# Fitting a nanobody to a DNA repair protein

How does a binder grip a surface where charged groups sit beside greasy ones? Carboxylates are costly to pull out of water, while nonpolar side chains reward a close-fitting cover. That was the problem posed by a largely helical site on 6-O-methylguanine DNA methyltransferase from the Bacteroidota/Chlorobiota group.

Here is the target: MAGSTSFFEQVWAVVAEIPPGRVTTYGDIAEHLGRRGAARTVGWALNEAVGTGLPCHRVVNRNGELTGRRHFETPHVMEERLRSEGVTFVGPNRVALDEHRWTPGKKNP

And here is the starting binder, a nanobody of 123 residues: EVQLVESGGGVVQPGGSLRLSCAASGFLSVVLKDYWYRQAAGIERELIASIQQLGIIKYVDSVKGRFTISRDNSENTMYLQMNSLRAEDTGLYYCASTRLIRRGGKLVMVDYWGQGTLVTVSS

In silico complex, binder last:
């Protein structure tokens, strides 16, 4: 029926709203969409959308690690885009999550 | 291909109301965000309202409390209800939509624009 929205489509709509300089997690997206525990499925949805212009680079795992980086043009693209947006890192391929976290559906500073 | 068509523009007196529509047609797509822009003579096009697929709505300060954006997914149509219109609201109003489509088996993000509908507020 018109208006039915798949889980992948809902993931993409949430990712479109992540502001530059902020990051969220696969788990935060899954929880926001009412499917706690579906973080891997969120990852699959994001992998399909890499390269579309959707800010897939702004989604990291719960430890701030850039686990999706291999789906970009090179393994460095994700980090480079995040740094250009002002995201800071606490180690190789690991963002300062506490400083940059954006939670879907909540007001952010 | 997706096409957007605005309607509902016209001439109205200050204090009056208009309801703009933006009907989308063409093959299926995933709506990420819908927008209304306006352009007054000699000024760059200005974003005035947006609505996200999951219901988040934003307005520019000059229209807050007077304009209401909404969406009817069953009709693939977006609306802009404009109340308490002022002379400075005169301009060409465009709808726009950011969508994901499948093109040649590949998912791509595309921005679509309508042709615009003229709103004139004068006494």
């Amino acid at each position: 029926m018109a208006g039915s929205t798949s889980f992948f489509e809902q993931v993409w709509a949430v990712v479109a709203e992540i502001p530059p300089g902020r990051v969220t997690t696969y788990g935060d997206i899954a929880e926001h969409l009412g499917r706690r525990g579906a973080a891997r499925t969120v990852g699959w949805a994001l992998n399909e959308a890499v390269g579309t212009g959707l800010p897939c680079h702004r989604v990291v795992n719960r430890n701030g690690e850039l686990t999706g980086r291999r789906h970009f043009e090179t393994p460095h693209v994700m980090e480079e885009r995040l740094r250009s947006e002002g995201v800071t890192f606490v180690g190789p391929n690991r963002v300062a999550l506490d400083e940059h976290r954006w939670t879907p559906g909540k007001k952010n500073p | 291909e997706v096409q957007l068509v605005e309607s509902g523009g016209g001439v109205v007196q200050p204090g009056g109301s208009l309801r703009l529509s933006c009907a989308a047609s063409g093959f299926l797509s995933v709506v990420l965000k819908d927008y209304w822009y306006r352009q007054a003579a000699g000024i760059e096009r200005e974003l005035i309202a947006s609505i996200q697929q999951l219901g988040i709505i934003k307005y520019v300060d000059s229209v807050k409390g007077r304009f209401t954006i909404s969406r009817d997914n069953s009709e693939n149509t977006m609306y802009l209800q404009m109340n308490s219109l002022r002379a400075e609201d005169t301009g060409l109003y465009y709808c726009a939509s950011t969508r994901l489509i499948r093109r040649g088996g590949k998912l791509v993000m595309v921005d679509y624009w309508g042709q615009g509908t003229l709103v004139t507020v004068s006494s």

All the structures and outcomes were computed rather than measured, so real binding may differ. Numbering runs sequentially along each chain, without an antibody scheme.

At the start, the binder's first recognition loop, CDR1, lay against target Glu9, and CDR2 met Ala13 and Glu17. CDR3 covered target Trp12 and a stretch from Glu48 to Leu54. Each swap was made on the best design so far, which we'll call the template.

## 1. R103E

Carrying R103E, the binder was predicted to bind the target about as before. Neither arginine nor glutamate at this CDR3 position kept a lasting contact with the target, which may be why even a reversal of charge mattered so little. The starting design remained the template.

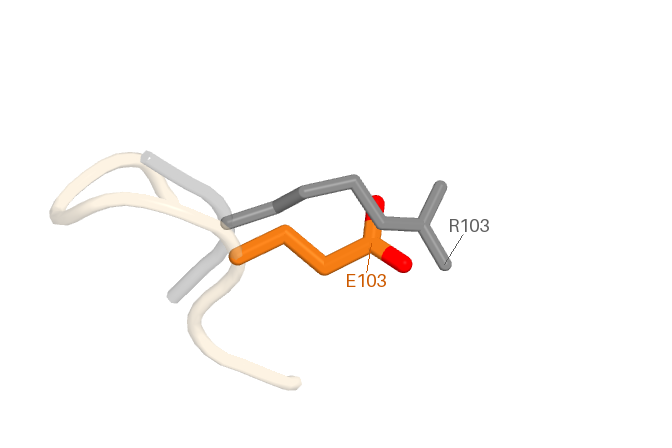
The R103E swap, with the old side chain in gray and the new one in orange; target residues are blue in these close-ups, though none was near enough to draw here. Only one of the repeated predictions is pictured each time, with dashes for its possible hydrogen bonds; the text goes by what most predictions agree on, which may be fewer bonds.

## 2. K33L

Swapping in K33L gave a weaker predicted binder. Lys33, in the binder's CDR1, had no regular partner on the target, yet with leucine there the complex could not be modelled reliably. The contacts did not explain the loss, and lysine stayed.

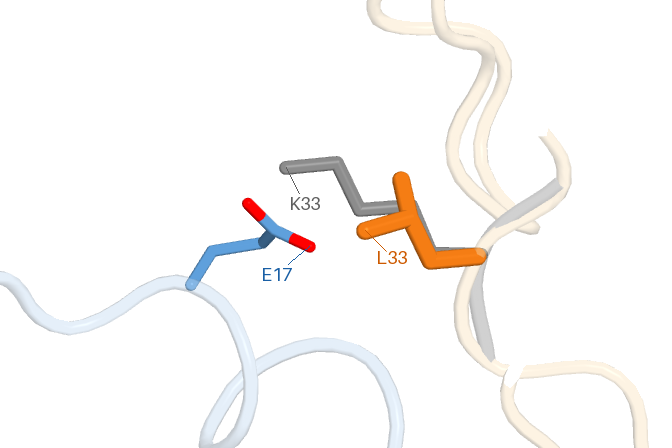
The K33L variant laid onto the earlier design's pose, with target Glu17.

## 3. L100V

Binding was evaluated for L100V, and the swap was predicted to hurt it. Leu100 in CDR3 had rested against the indole ring of target Trp12, whereas the valine design had no dependable placement on the target. Valine is a carbon shorter and branches closer to the backbone, so it may have covered the ring less well. The template kept leucine.

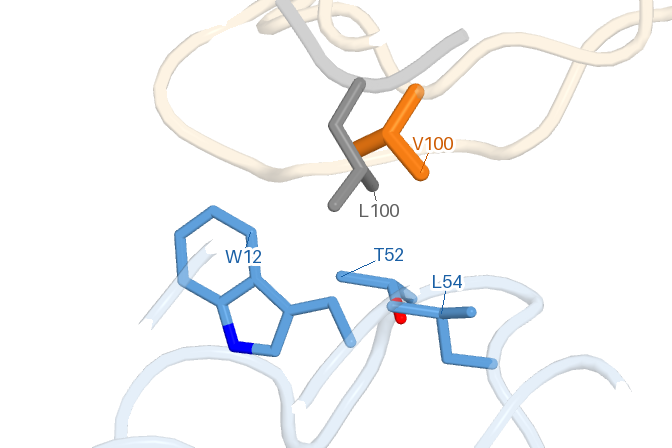
The L100V swap beside target Trp12, Thr52 and Leu54.

## 4. L107I

When L107I went into the binder, computed affinity for the target fell. Leu107, also in CDR3, had nestled among target Trp12, Ala49 and Thr52. With isoleucine, the binder's position became uncertain. These side chains are isomers and similarly greasy, so the likely difference was shape, since isoleucine branches at the beta carbon, next to the backbone. The swap was dropped.

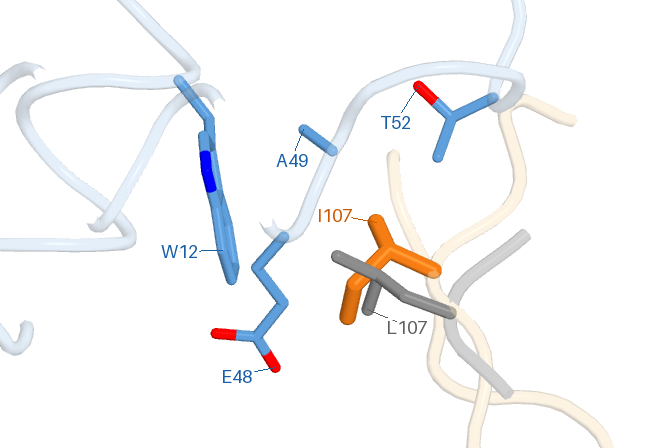
The L107I swap with target Trp12, Glu48, Ala49 and Thr52.

## 5. L28Y

With L28Y, the binder's predicted affinity for the target rose. Leu28 in CDR1 had made no consistent contact, but tyrosine lay against target Glu9 and hydrogen-bonded to it. Tyrosine suits a glutamate because its ring can cover the methylene groups while its hydroxyl donates to the carboxylate. That pairing probably supplied the gain, and this design became the template.

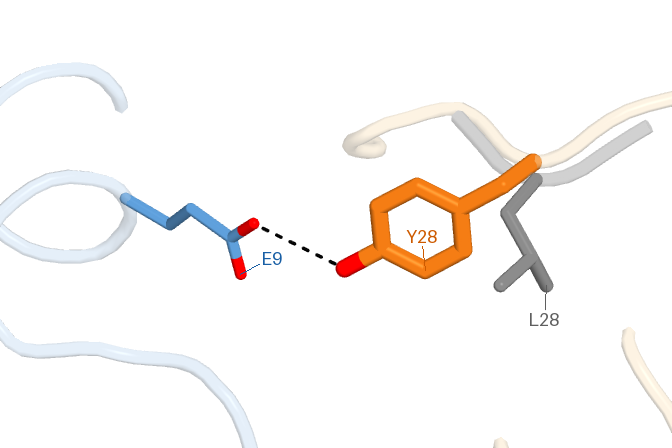
The L28Y swap next to target Glu9.

## 6. Q52Y

Let's talk about Q52Y, which helped modelled binding. Gln52 in the binder's CDR2 had both leaned on target Glu17 and formed a hydrogen bond with it. Tyrosine kept the packing and lost the bond, while binder Leu32 picked up a contact with target Leu54.

The broad ring, the added nonpolar contact, or both apparently outweighed that bond. An exposed hydrogen bond can be worth rather little, because water offers a ready substitute. Tyr52 joined Tyr28 in the template.

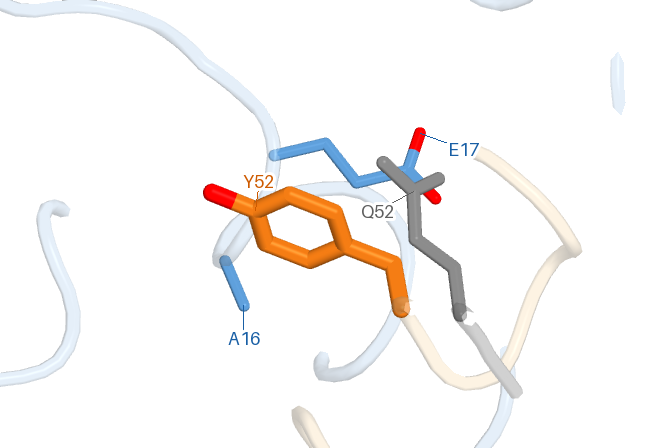
The Q52Y swap with target Ala16 and Glu17.

## 7. Y28D

Bearing Y28D, the binder was expected to bind the target less readily. Aspartate at this CDR1 position found no steady partner, so both the packing and the hydrogen bond with target Glu9 disappeared. It was probably too short, and its negative charge may also have been unwelcome near a glutamate. The template was unchanged.

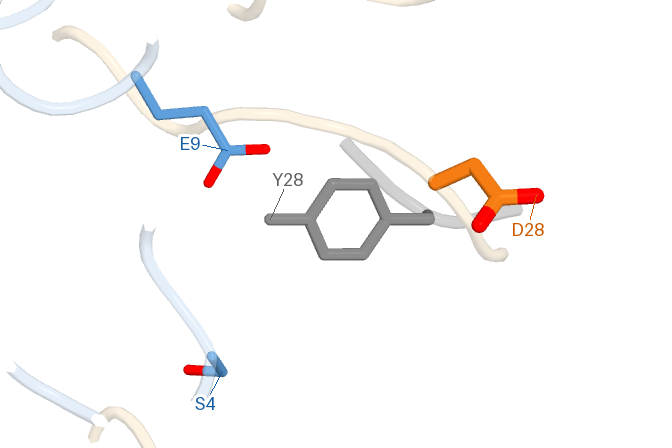
The Y28D swap with target Ser4 and Glu9.

## 8. Y28N

With Y28N swapped in, the binder ended up weaker in the prediction. Asparagine likewise lost tyrosine's hold on target Glu9. Since it is about the size of aspartate but neutral, charge repulsion alone could not account for both results. Taken with the original leucine, they suggested that this position needed reach as well as a polar tip. Tyr28 stayed.

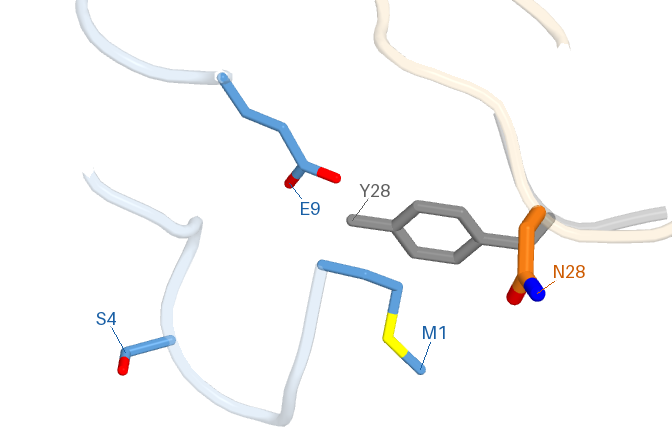
The Y28N swap with target Met1, Ser4 and Glu9.

## 9. I56N

Binding was computed for I56N, and the swap helped. In the template, Ile56 of CDR2 pressed against target Glu17, whereas asparagine only grazed it. How could less contact be better? One possibility is that isoleucine screened the carboxylate from water and offered nothing polar in return, a cost that the amide relieved. Asn56 was carried forward.

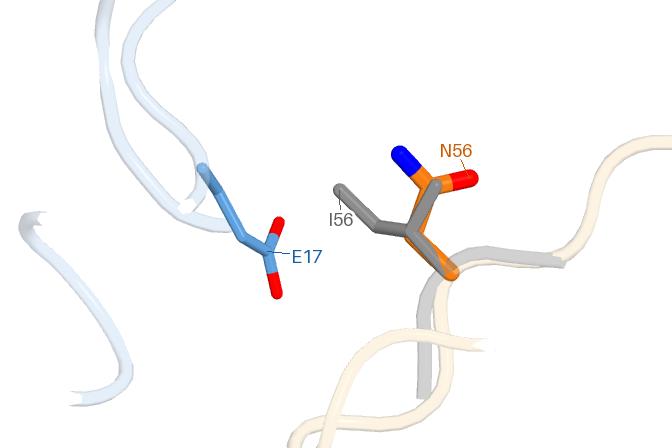
The I56N swap beside target Glu17.

## 10. L100V

When L100V was put into this later template, predicted affinity fell sharply. This time the valine could be placed, and it sat against target Trp12 as leucine had. The contact partner therefore did not explain the drop. Presumably the shorter side chain fitted the ring less well, or its branching disturbed CDR3. Leucine was retained, having now beaten valine in two backgrounds.

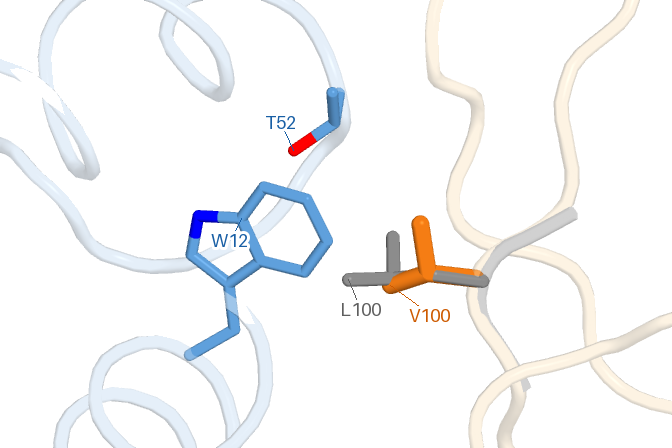
The L100V swap with target Trp12 and Thr52.

## 11. L54S

With L54S, the modelled affinity of the binder rose. The binder's own Leu54, in CDR2, had lain against target Ala13 and Val14. Serine gave up that packing and hydrogen-bonded to target Glu17, and binder Asn56 now formed a hydrogen bond to the same glutamate.

A carboxylate can accept from several donors at once, and the smaller serine may have let the loop settle where its neighbor could join in. This design became the template.

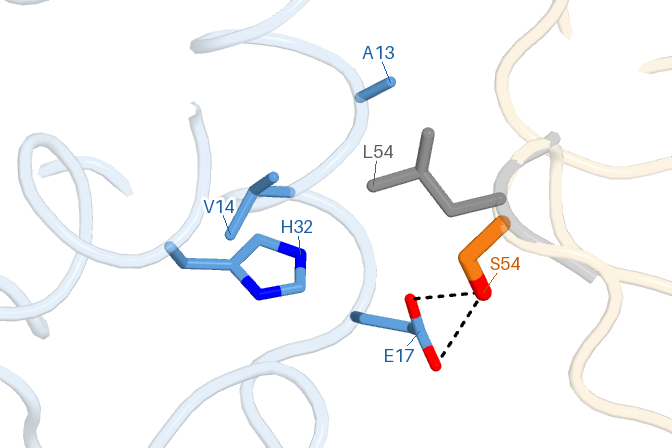
The L54S swap with target Ala13, Val14, Glu17 and His32.

## 12. L107V

Let's turn to L107V, which hurt predicted binding. Like leucine, valine at this CDR3 position touched target Trp12 and Thr52, but it exchanged Ala49 for Glu48. A charged neighbor is plausibly a poorer match for a hydrocarbon than alanine is. Valine also shares its beta branching with isoleucine, so both swaps here pointed to a preference for leucine's shape. Leu107 stayed.

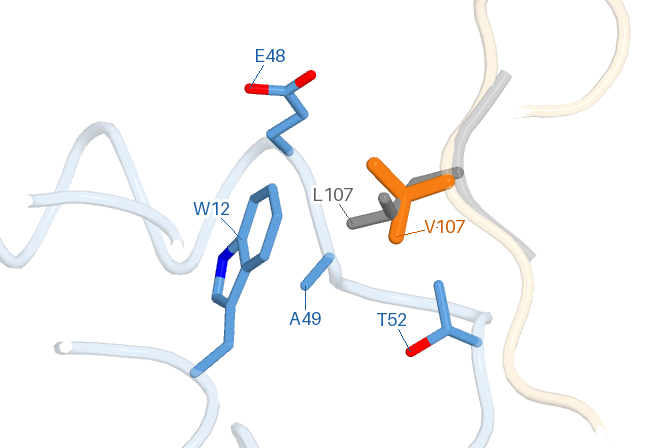
The L107V swap among target Trp12, Glu48, Ala49 and Thr52.

## 13. V108H

Given V108H, the binder was expected to bind much as before. Valine at this CDR3 position only brushed target Thr52, and histidine did the same. Adjacent side chains often point in different directions, which could explain such tolerance right beside binder Leu107. With no clear gain, the template kept valine.

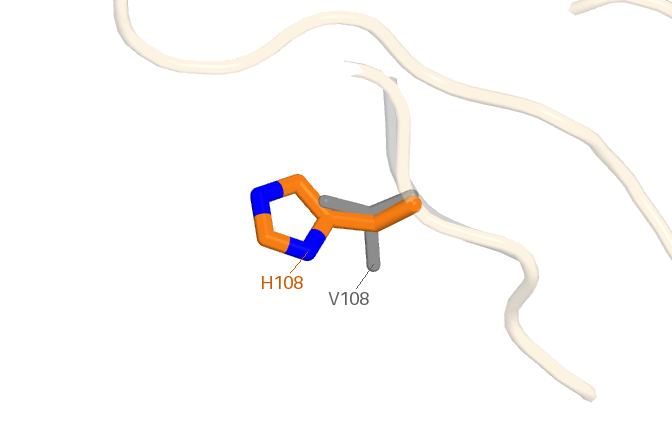
The V108H swap, with no target residue near enough to be drawn.

## 14. M109N

Swapping in M109N left a far weaker predicted binder. Met109 in CDR3 had lain across Thr52 and Gly53 in a loop of the target. Asparagine merely skimmed those residues and target Leu54. Glycine leaves its backbone accessible, and a long, flexible methionine can mold itself to such a surface. The short amide probably lacked the reach and was harder to take out of water. The swap was discarded.

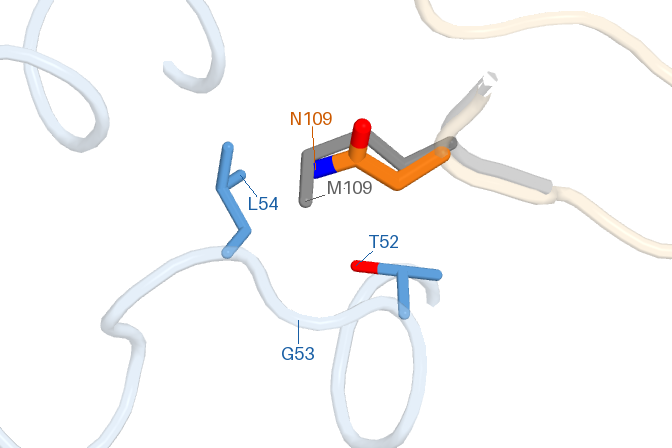
The M109N swap with target Thr52, Gly53 and Leu54.

## 15. L100H

Binding was evaluated for L100H, and the computed loss was large. Histidine kept leucine's contact with target Trp12, added one with target Leu54, and hydrogen-bonded to target Thr52. Extra contacts were evidently no guarantee of a better design. A flat, polar imidazole may have fitted awkwardly, or cost more to strip of water than its bond repaid. Together with valine, it suggested that both shape and nonpolar character mattered here. Leu100 remained.

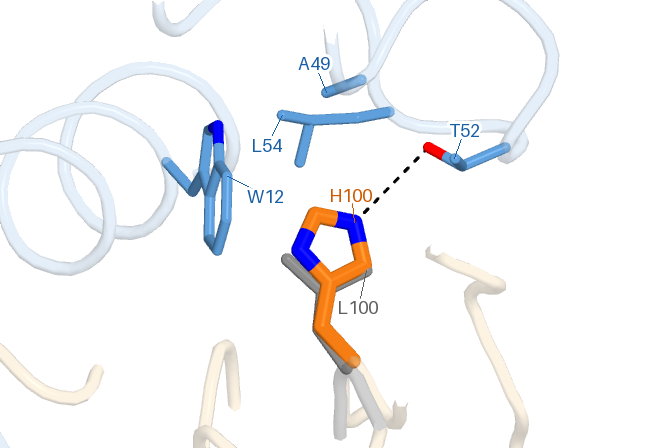
The L100H swap with target Trp12, Ala49, Thr52 and Leu54.

## 16. V31I

When V31I went into the binder, predicted affinity held about level. Val31 in CDR1 made only glancing contact with target Ala13, and so did isoleucine. The extra carbon seemed to find nothing useful to cover, and the template stood.

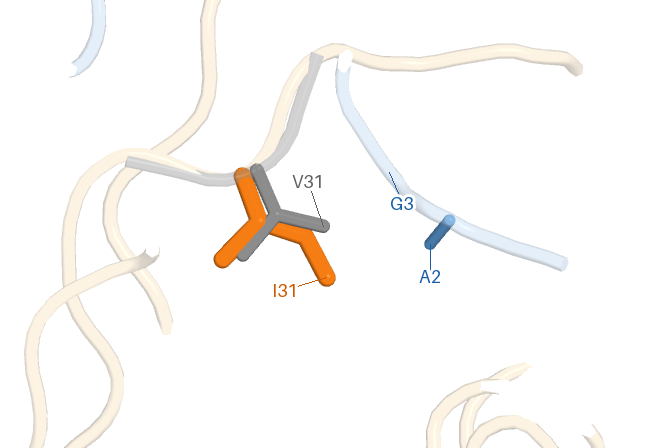
The V31I swap with target Ala2 and Gly3.

## What the predictions favored

The best design overall was design 11, which carried L28Y/Q52Y/L54S/I56N. It was predicted to bind far better than the start, and its interface was modelled with confidence.

Its sequence was: EVQLVESGGGVVQPGGSLRLSCAASGFYSVVLKDYWYRQAAGIERELIASIYQSGNIKYVDSVKGRFTISRDNSENTMYLQMNSLRAEDTGLYYCASTRLIRRGGKLVMVDYWGQGTLVTVSS

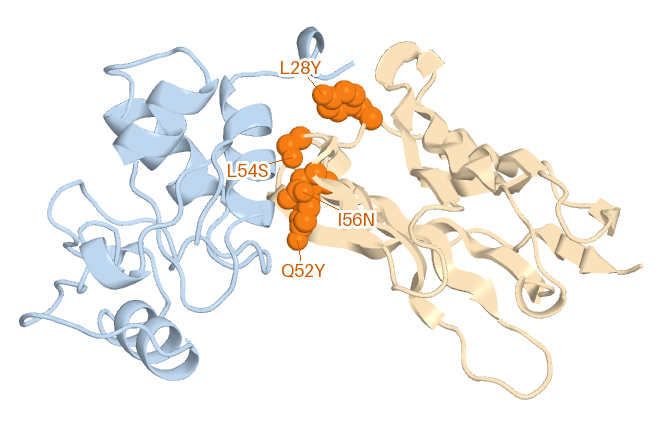
The whole final complex, with the target in pale blue, the binder in pale orange, and the side chains changed by L28Y/Q52Y/L54S/I56N as orange spheres.

So what did this target want? Around its Trp12 and the loop holding Thr52 and Gly53, the predictions favored nonpolar side chains of a particular shape: leucine at binder positions 100 and 107, and methionine at 109. Nearby, binder Arg102 formed a salt bridge with target Glu48. Binder Val30, Leu32 and Gln53 rested on target Glu9, Ala16 and Ala13, respectively. Neither these nor Arg102 were varied, so their preferences remained unknown.

At target Glu9 and Glu17, the predictions favored aromatic packing combined with hydrogen-bond donors. Binder Tyr28 offered both to Glu9. Around Glu17 the work was shared, with a tyrosine ring at binder position 52 and small polar donors, serine and asparagine, at 54 and 56.

Binder positions 31, 103 and 108 made little or no contact and tolerated the swaps tried. The choices to avoid, according to the predictions, were beta-branched residues at 100 or 107, histidine at 100, short polar residues at 28 or 109, bulky aliphatic ones at 54 or 56, and leucine in place of Lys33.